How can a small helical protein hold on to a surface made mostly of hydrocarbon side chains, which offer few hydrogen bonds to guide it? That is the problem posed by this site on the Gp5/Type VI secretion system Vgr protein OB-fold domain-containing protein from Moraxellaceae. It spans a helix rich in isoleucine and leucine, a largely nonpolar strand surface and neighbouring loops.

Target sequence: MNISEIIRRLENIVRFGSIDTVDLEKALCTVNLGDIKTAQLNWLNIRAGTDSSWDPPTSGERCIVFSPSGELAQGVVLFGIYSEDNPAPAQSENIKLRKFSDGTVIQYDTSSHVLKATLTDGGKVEINASGGITLNGNTTINGSLSTTQDITSKADVKAGNISLSNHKHIGVKGGGDTSGGPLL

The starting binder, a two-helix minibinder of 70 residues: SRELIELARRLIYRQTDQVEEVVKAAKKNGLPTETLEGIAKAIIDFLKEVAEELLELEEEEEEEEEEEDS

The two are predicted to dock like this:
């Protein structure tokens, strides 16, 4: 191997660049290194075994290409470097978050102990748990609640000041019998 | 030439340092590093191989310079 080839390979081992194109079907991307663009390369994932992740890079995202033999065509891409075009989404050591391109943010604040999910306008949350859902703590619903099954409480249910367990009906007299069901 | 050999030597040091710093930063941030450490080892092994080749090229340049001067 001549010295010019050695220098070429050495210069390619670790290269900084920006994501150029992303082929979602093949899960490959190209990288703009400034002077050249790479062939399609694999990107590193948090998991790529039986546990697997899908979080592809986007065009313009700053990245590193690792080429162990100095051949760029055999490189692997590590993305997720902040830049002026894609700055850090937070500035506090206490904030852990994921920010999505539609403006959705899922975060936890270790200083206030608040888990928050703020979806884009019109966003939805769906939870499918055939084993059930348990909520331990007071719950506030700003909106309607609909259920296909029974609601059971070990305590009271109130509509404004009307108690389900202790309400009365006006215009009736006490007797020995039970009344009919509630009027609709 | 000798200038190119010196450039290649500086690149070996730079790439060694960069690879070690990337692995160190990944560990500090709690990332799973097994794959990255494998890539880093492959790079370091290649750099050692190139360093040996540079010594051979440097010896050849010295022999050629001595023959021209004599």
């Amino acid at each position: 191997m001549n010295i010019s080839e050695i220098i070429r390979r050495l210069e390619n081992i670790v290269r900084f660049g920006s994501i150029d194109t992303v082929d979602l079907e093949k899960a490959l991307c190209t990288v703009n290194l400034g002077d050249i663009k790479t062939a399609q390369l694999n990107w590193l994932n948090i998991r790529a075994g039986t546990d697997s992740s899908w979080d592809p890079p986007t065009s313009g995202e700053r990245c590193i290409v690792f080429s162990p033999s100095g051949e760029l065509a055999q490189g692997v891409v590590l993305f997720g470097i902040y830049s002026e075009d894609n700055p850090a989404p937070a500035q506090s050591e206490n904030i852990k978050l994921r920010k999505f391109s539609d403006g959705t943010v899922i975060q936890y604040d270790t200083s206030s102990h608040v888990l928050k999910a703020t979806l884009t306008d019109g966003g939805k949350v769906e939870i499918n748990a055939s084993g059930g859902i348990t909520l331990n703590g007071n719950t506030t619903i700003n909106g309607s609640l609909s259920t296909t099954q029974d609601i059971t409480s070990k305590a009271d249910v109130k509509a404004g000041n009307i108690s389900l367990s202790n309400h009365k009906h006006i215009g009736v007299k006490g007797g020995g019998d039970t009344s009919g069901g509630p009027l609709l | 030439s000798r200038e190119l050999i010196e450039l290649a030597r500086r690149l070996i040091y730079r790439q060694t340092d960069q690879v070690e710093e990337v692995v160190k930063a990944a560990k500090k941030n709690g990332l799973p590093t097994e794959t990255l450490e494998g890539i880093a080892k492959a790079i370091i092994d290649f750099l050692k191989e190139v360093a040996e080749e540079l010594l051979e090229l440097e010896e050849e340049e010295e022999e050629e310079e001595e023959e021209e001067d004599s």

Every structure here is computed, and every effect on binding is a call based on how a prediction rates the interface, with nothing measured. Each mutant is compared with the working design, the best one so far.

## Mutant 1: L4Y

Problem: L4, in the binder's first helix, packs against target I3 and I7. What does L4Y do?

Solution: Predicted affinity decreases, and the working design keeps leucine. The mutant cannot be placed reliably on the target, so its contacts are unknown. A bulky, rigid ring may fit poorly beside these isoleucines.

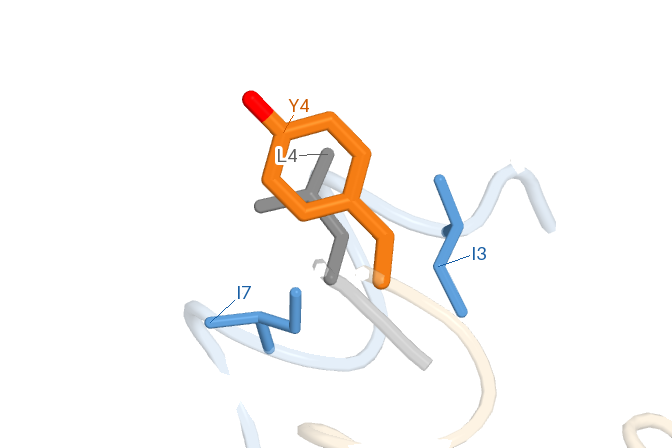
L4Y beside target I3 and I7, with the old side chain gray, the new one orange and target residues blue. Dashes in these pictures mark polar contacts in a single prediction; only those that persist from model to model count as bonds in the text.

## Mutant 2: L4D

Problem: How does the same leucine, lying against target I3 and I7, respond to L4D?

Solution: The result is a large predicted gain, and D4 is carried forward. Aspartate touches the same isoleucines, so the contacts do not explain the improvement. Acidic residues often suit the start of a helix, where they interact favorably with its dipole, and that may help here.

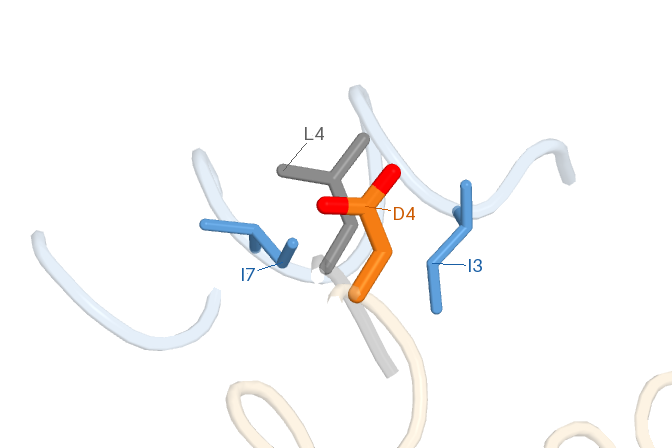
L4D with target I3 and I7.

## Mutant 3: L36R

Problem: L36, in the binder's second helix, rests on F66 of the target's strand surface. What follows from L36R?

Solution: The replacement is predicted to destabilize the complex greatly, and leucine stays. No trustworthy binding arrangement emerges. The likely difficulty is burying a long, charged side chain on a nonpolar patch.

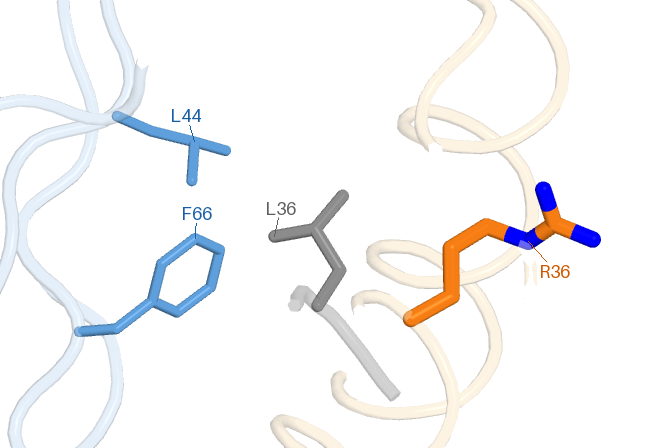
L36R, laid onto the earlier design's pose, with target L44 and F66.

## Mutant 4: I43A

Problem: I43, in the binder's second helix, contacts target I13 and P68. What is the effect of I43A?

Solution: The predicted effect is positive, and A43 joins the working design. Alanine keeps P68 and gives up I13, while binder V19 gains contact with target F66 and binder I39 with target P68. Removing bulk probably lets the neighbouring side chains settle closer to the target.

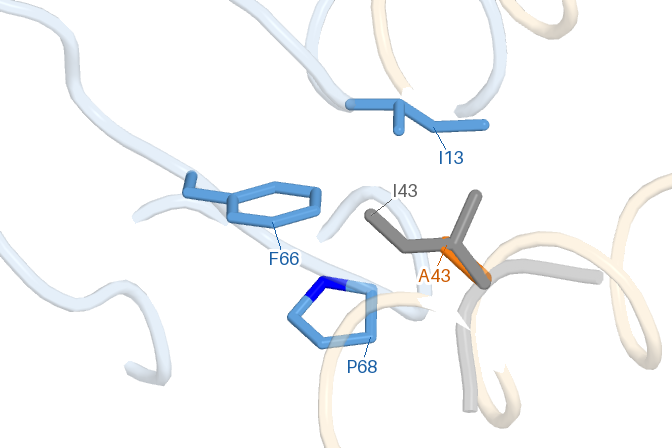
I43A with target I13, F66 and P68.

## Mutant 5: L7Y

Problem: L7, in the binder's first helix, leans on target I7. How does L7Y fare?

Solution: Predicted affinity is about the same, so L7 remains. Tyrosine still meets I7 and adds a hydrogen bond to target E11. An exposed hydrogen bond competes with water, which may be why it brings no clear benefit.

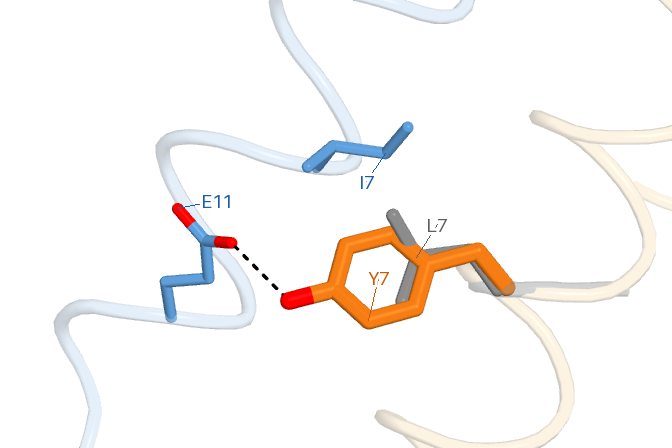
L7Y with target I7 and E11.

## Mutant 6: A42E

Problem: A42, in the binder's second helix, only grazes target P68. What happens with A42E?

Solution: The predicted effect is neutral, and alanine is retained. Glutamate makes fuller contact with P68. This position probably lies at the rim, where a charge can stay in water and extra packing matters little.

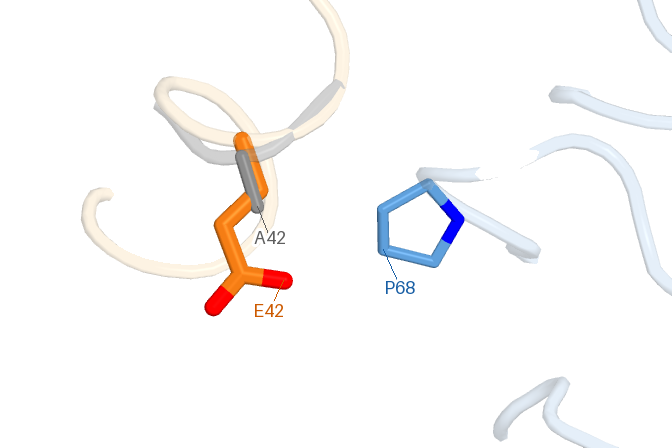
A42E with target P68.

## Mutant 7: V50F

Problem: V50, in the binder's second helix, sits against I6 and L10 of the target helix. What does V50F do?

Solution: This is a predicted loss, so valine stays. The ring keeps both partners and also reaches target M1 and R9. However, binder F46 loses target R9 and I13, and binder E53 loses its hydrogen bond to the target M1 backbone. The larger side chain seems to gain contacts by displacing its neighbours.

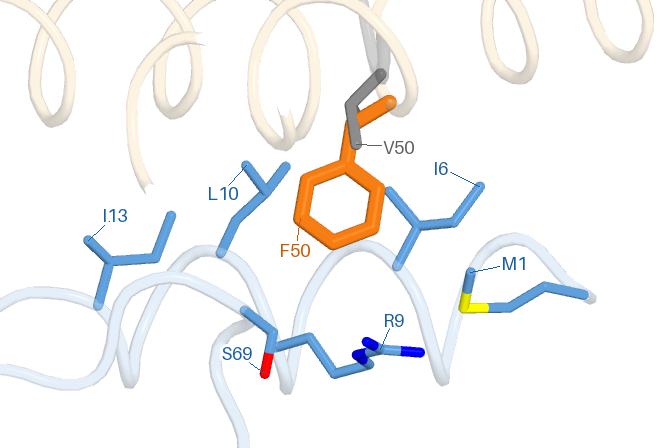
V50F with target M1, I6, R9, L10, I13 and S69.

## Mutant 8: I39M

Problem: I39, in the binder's second helix, covers target F66 and P68. What comes of I39M?

Solution: The replacement is predicted to stabilize the complex, and M39 is adopted. Methionine holds both contacts and extends to target V76. Binder A43 now touches target F66, and binder Q15 gains a hydrogen bond to the target E11 backbone. A flexible, unbranched chain plausibly follows this nonpolar surface better than isoleucine does.

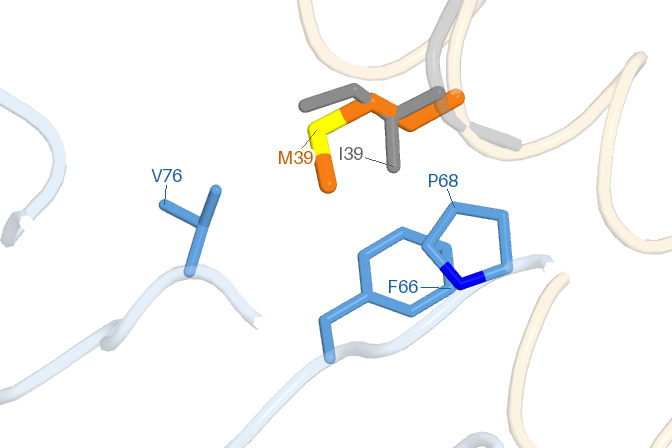
I39M with target F66, P68 and V76.

## Mutant 9: Q18L

Problem: Q18, in the binder's first helix, lies against target V14. What is the effect of Q18L?

Solution: There is no clear predicted change, and glutamine is kept. Leucine also touches V14, but binder V22 loses target V14 and F66, and binder Q15 loses its bond to the target E11 backbone. Any benefit of a more hydrophobic side chain may be offset nearby.

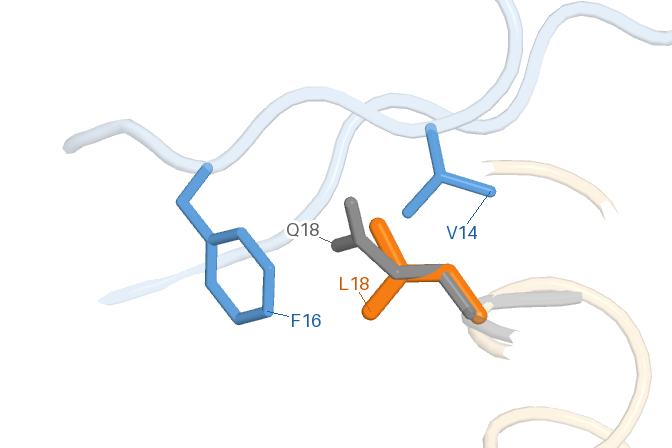
Q18L with target V14 and F16.

## Mutant 10: L57I

Problem: L57, far along the binder's second helix, contacts target I3. How does L57I compare?

Solution: Predicted affinity holds roughly level, leaving L57 in place. Isoleucine trades I3 for a faint touch on target I6, and binder V22 loses target F66. Exact packing at this end of the interface appears to matter little.

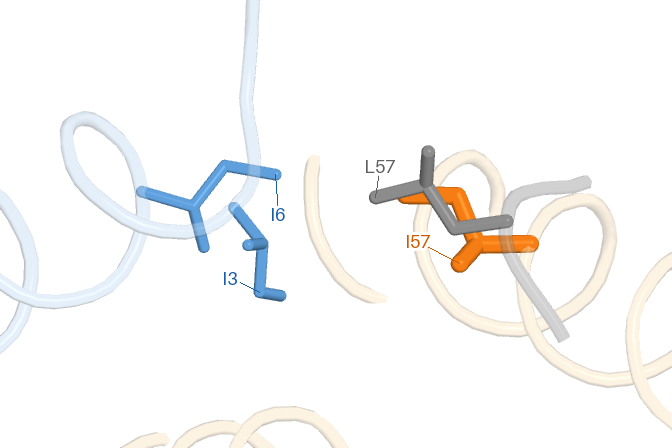
L57I with target I3 and I6.

## Mutant 11: D4E

Problem: Binder D4 sits against target I3 and I7. What does D4E do?

Solution: The predicted effect is negligible, and the working design keeps D4. Glutamate touches the same residues, though binder E53 no longer packs against target M1. Both acids outperform leucine and tyrosine, suggesting that charge or polarity matters more here than exact length.

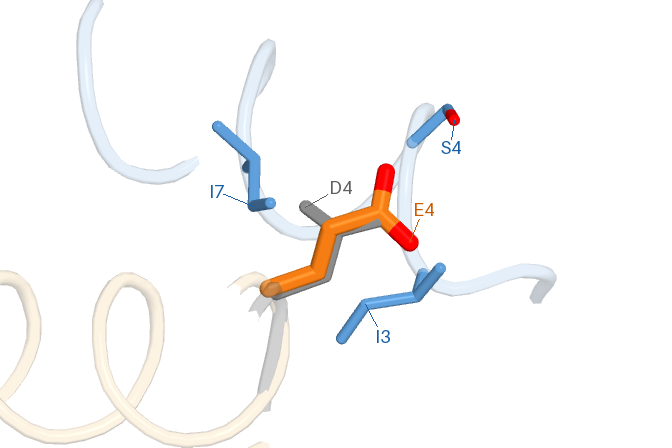
D4E with target I3, S4 and I7.

## Mutant 12: L11A

Problem: L11, in the binder's first helix, nestles against target I7, L10 and E11. What follows from L11A?

Solution: Predicted affinity decreases sharply, so leucine stays. Alanine reaches only L10. Binder L7 loses target I7, binder V22 loses target F66, and binder Q15 loses its bond to the target E11 backbone. A new salt bridge between binder R14 and target E11 does not compensate. Leucine probably fills a space that supports the surrounding interface.

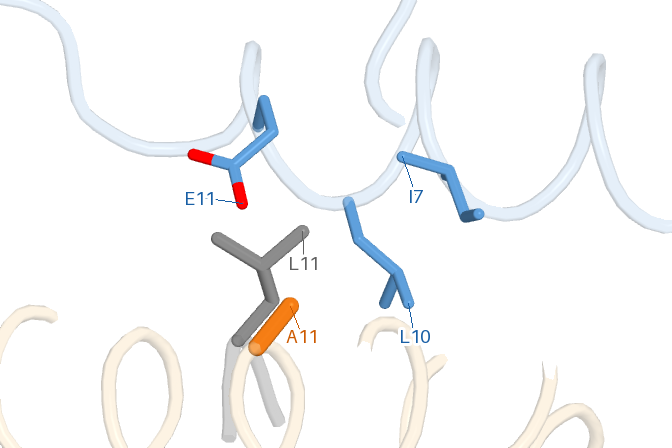
L11A with target I7, L10 and E11.

## Mutant 13: Q18M

Problem: Binder Q18 touches target V14. How does Q18M fare?

Solution: The complex is predicted to be about as stable as before, and Q18 remains. Methionine contacts both V14 and target F16, while binder Q15 loses a hydrogen bond to the target V14 backbone. As with leucine, added hydrophobicity seems to offer no net advantage here.

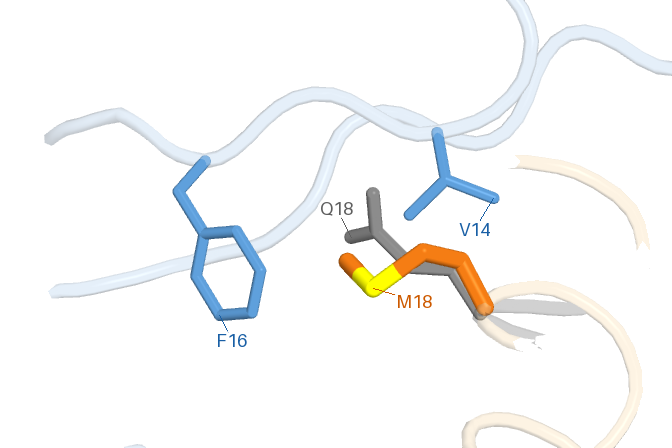
Q18M with target V14 and F16.

## Mutant 14: V22S

Problem: V22, in the binder's first helix, packs against target V14 and F66. What happens with V22S?

Solution: The predicted effect is negative, and valine is retained. Serine touches only F66. Binder L36 loses target F66, binder P32 loses target N45, and binder Q15 loses its bond to the target V14 backbone. New contacts from binder L31 to target L44 and binder A42 to target P68 fall short. A small polar group likely covers this hydrophobic surface poorly.

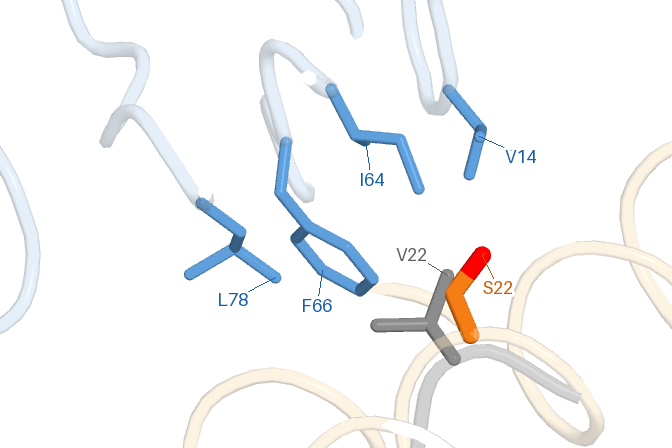
V22S with target V14, I64, F66 and L78.

## Mutant 15: L11F

Problem: Binder L11 meets target I7, L10 and E11. What is the effect of L11F?

Solution: A large predicted loss results, and L11 is kept. Phenylalanine retains the same partners, and binder Q15 loses its bond to the target V14 backbone, which hardly explains so large a drop. Since alanine also fares badly, the position appears to need leucine's particular size and shape.

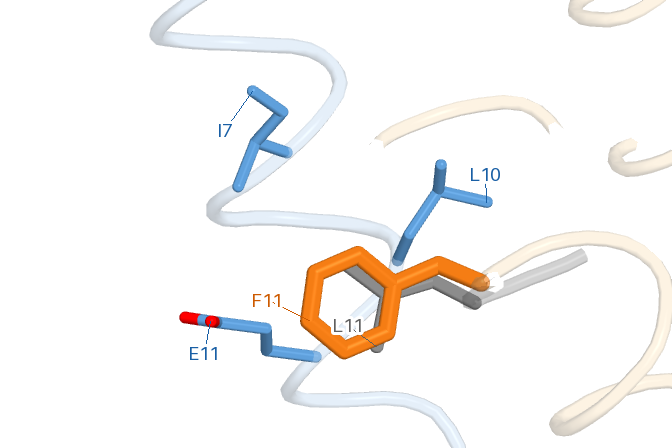
L11F with target I7, L10 and E11.

## What this target wants

The best design combines L4D, I43A and I39M. It has a confidently modelled interface and a large predicted gain over the start.

Final sequence: SREDIELARRLIYRQTDQVEEVVKAAKKNGLPTETLEGMAKAAIDFLKEVAEELLELEEEEEEEEEEEDS

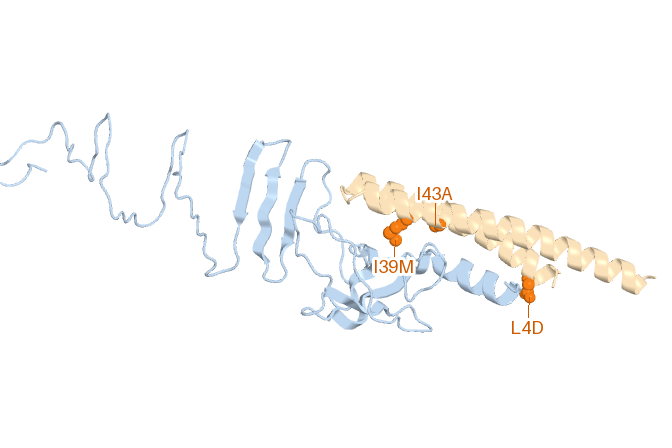
The whole final complex, with the target pale blue, the binder pale orange and the side chains that differ from the start as orange spheres.

The predictions favor closely fitted aliphatic side chains at the core. Against the target helix, these are binder L11 and V50. Around target F66, they are binder V22, L36 and the flexible M39, with a small A43 that seems to leave them room. Binder Q15 hydrogen bonds to the target backbone and binder F46 packs against target R9, I13 and S69, although neither was varied.

At binder position 4, the predictions favor an acidic residue, while positions 7, 18, 42 and 57 tolerate the replacements tried without benefiting. They argue against aromatic rings at binder positions 4, 11 and 50, alanine at 11, serine at 22 and arginine at 36. An added contact is not enough in itself, and the favored core side chains are those that fit while letting their neighbours pack too.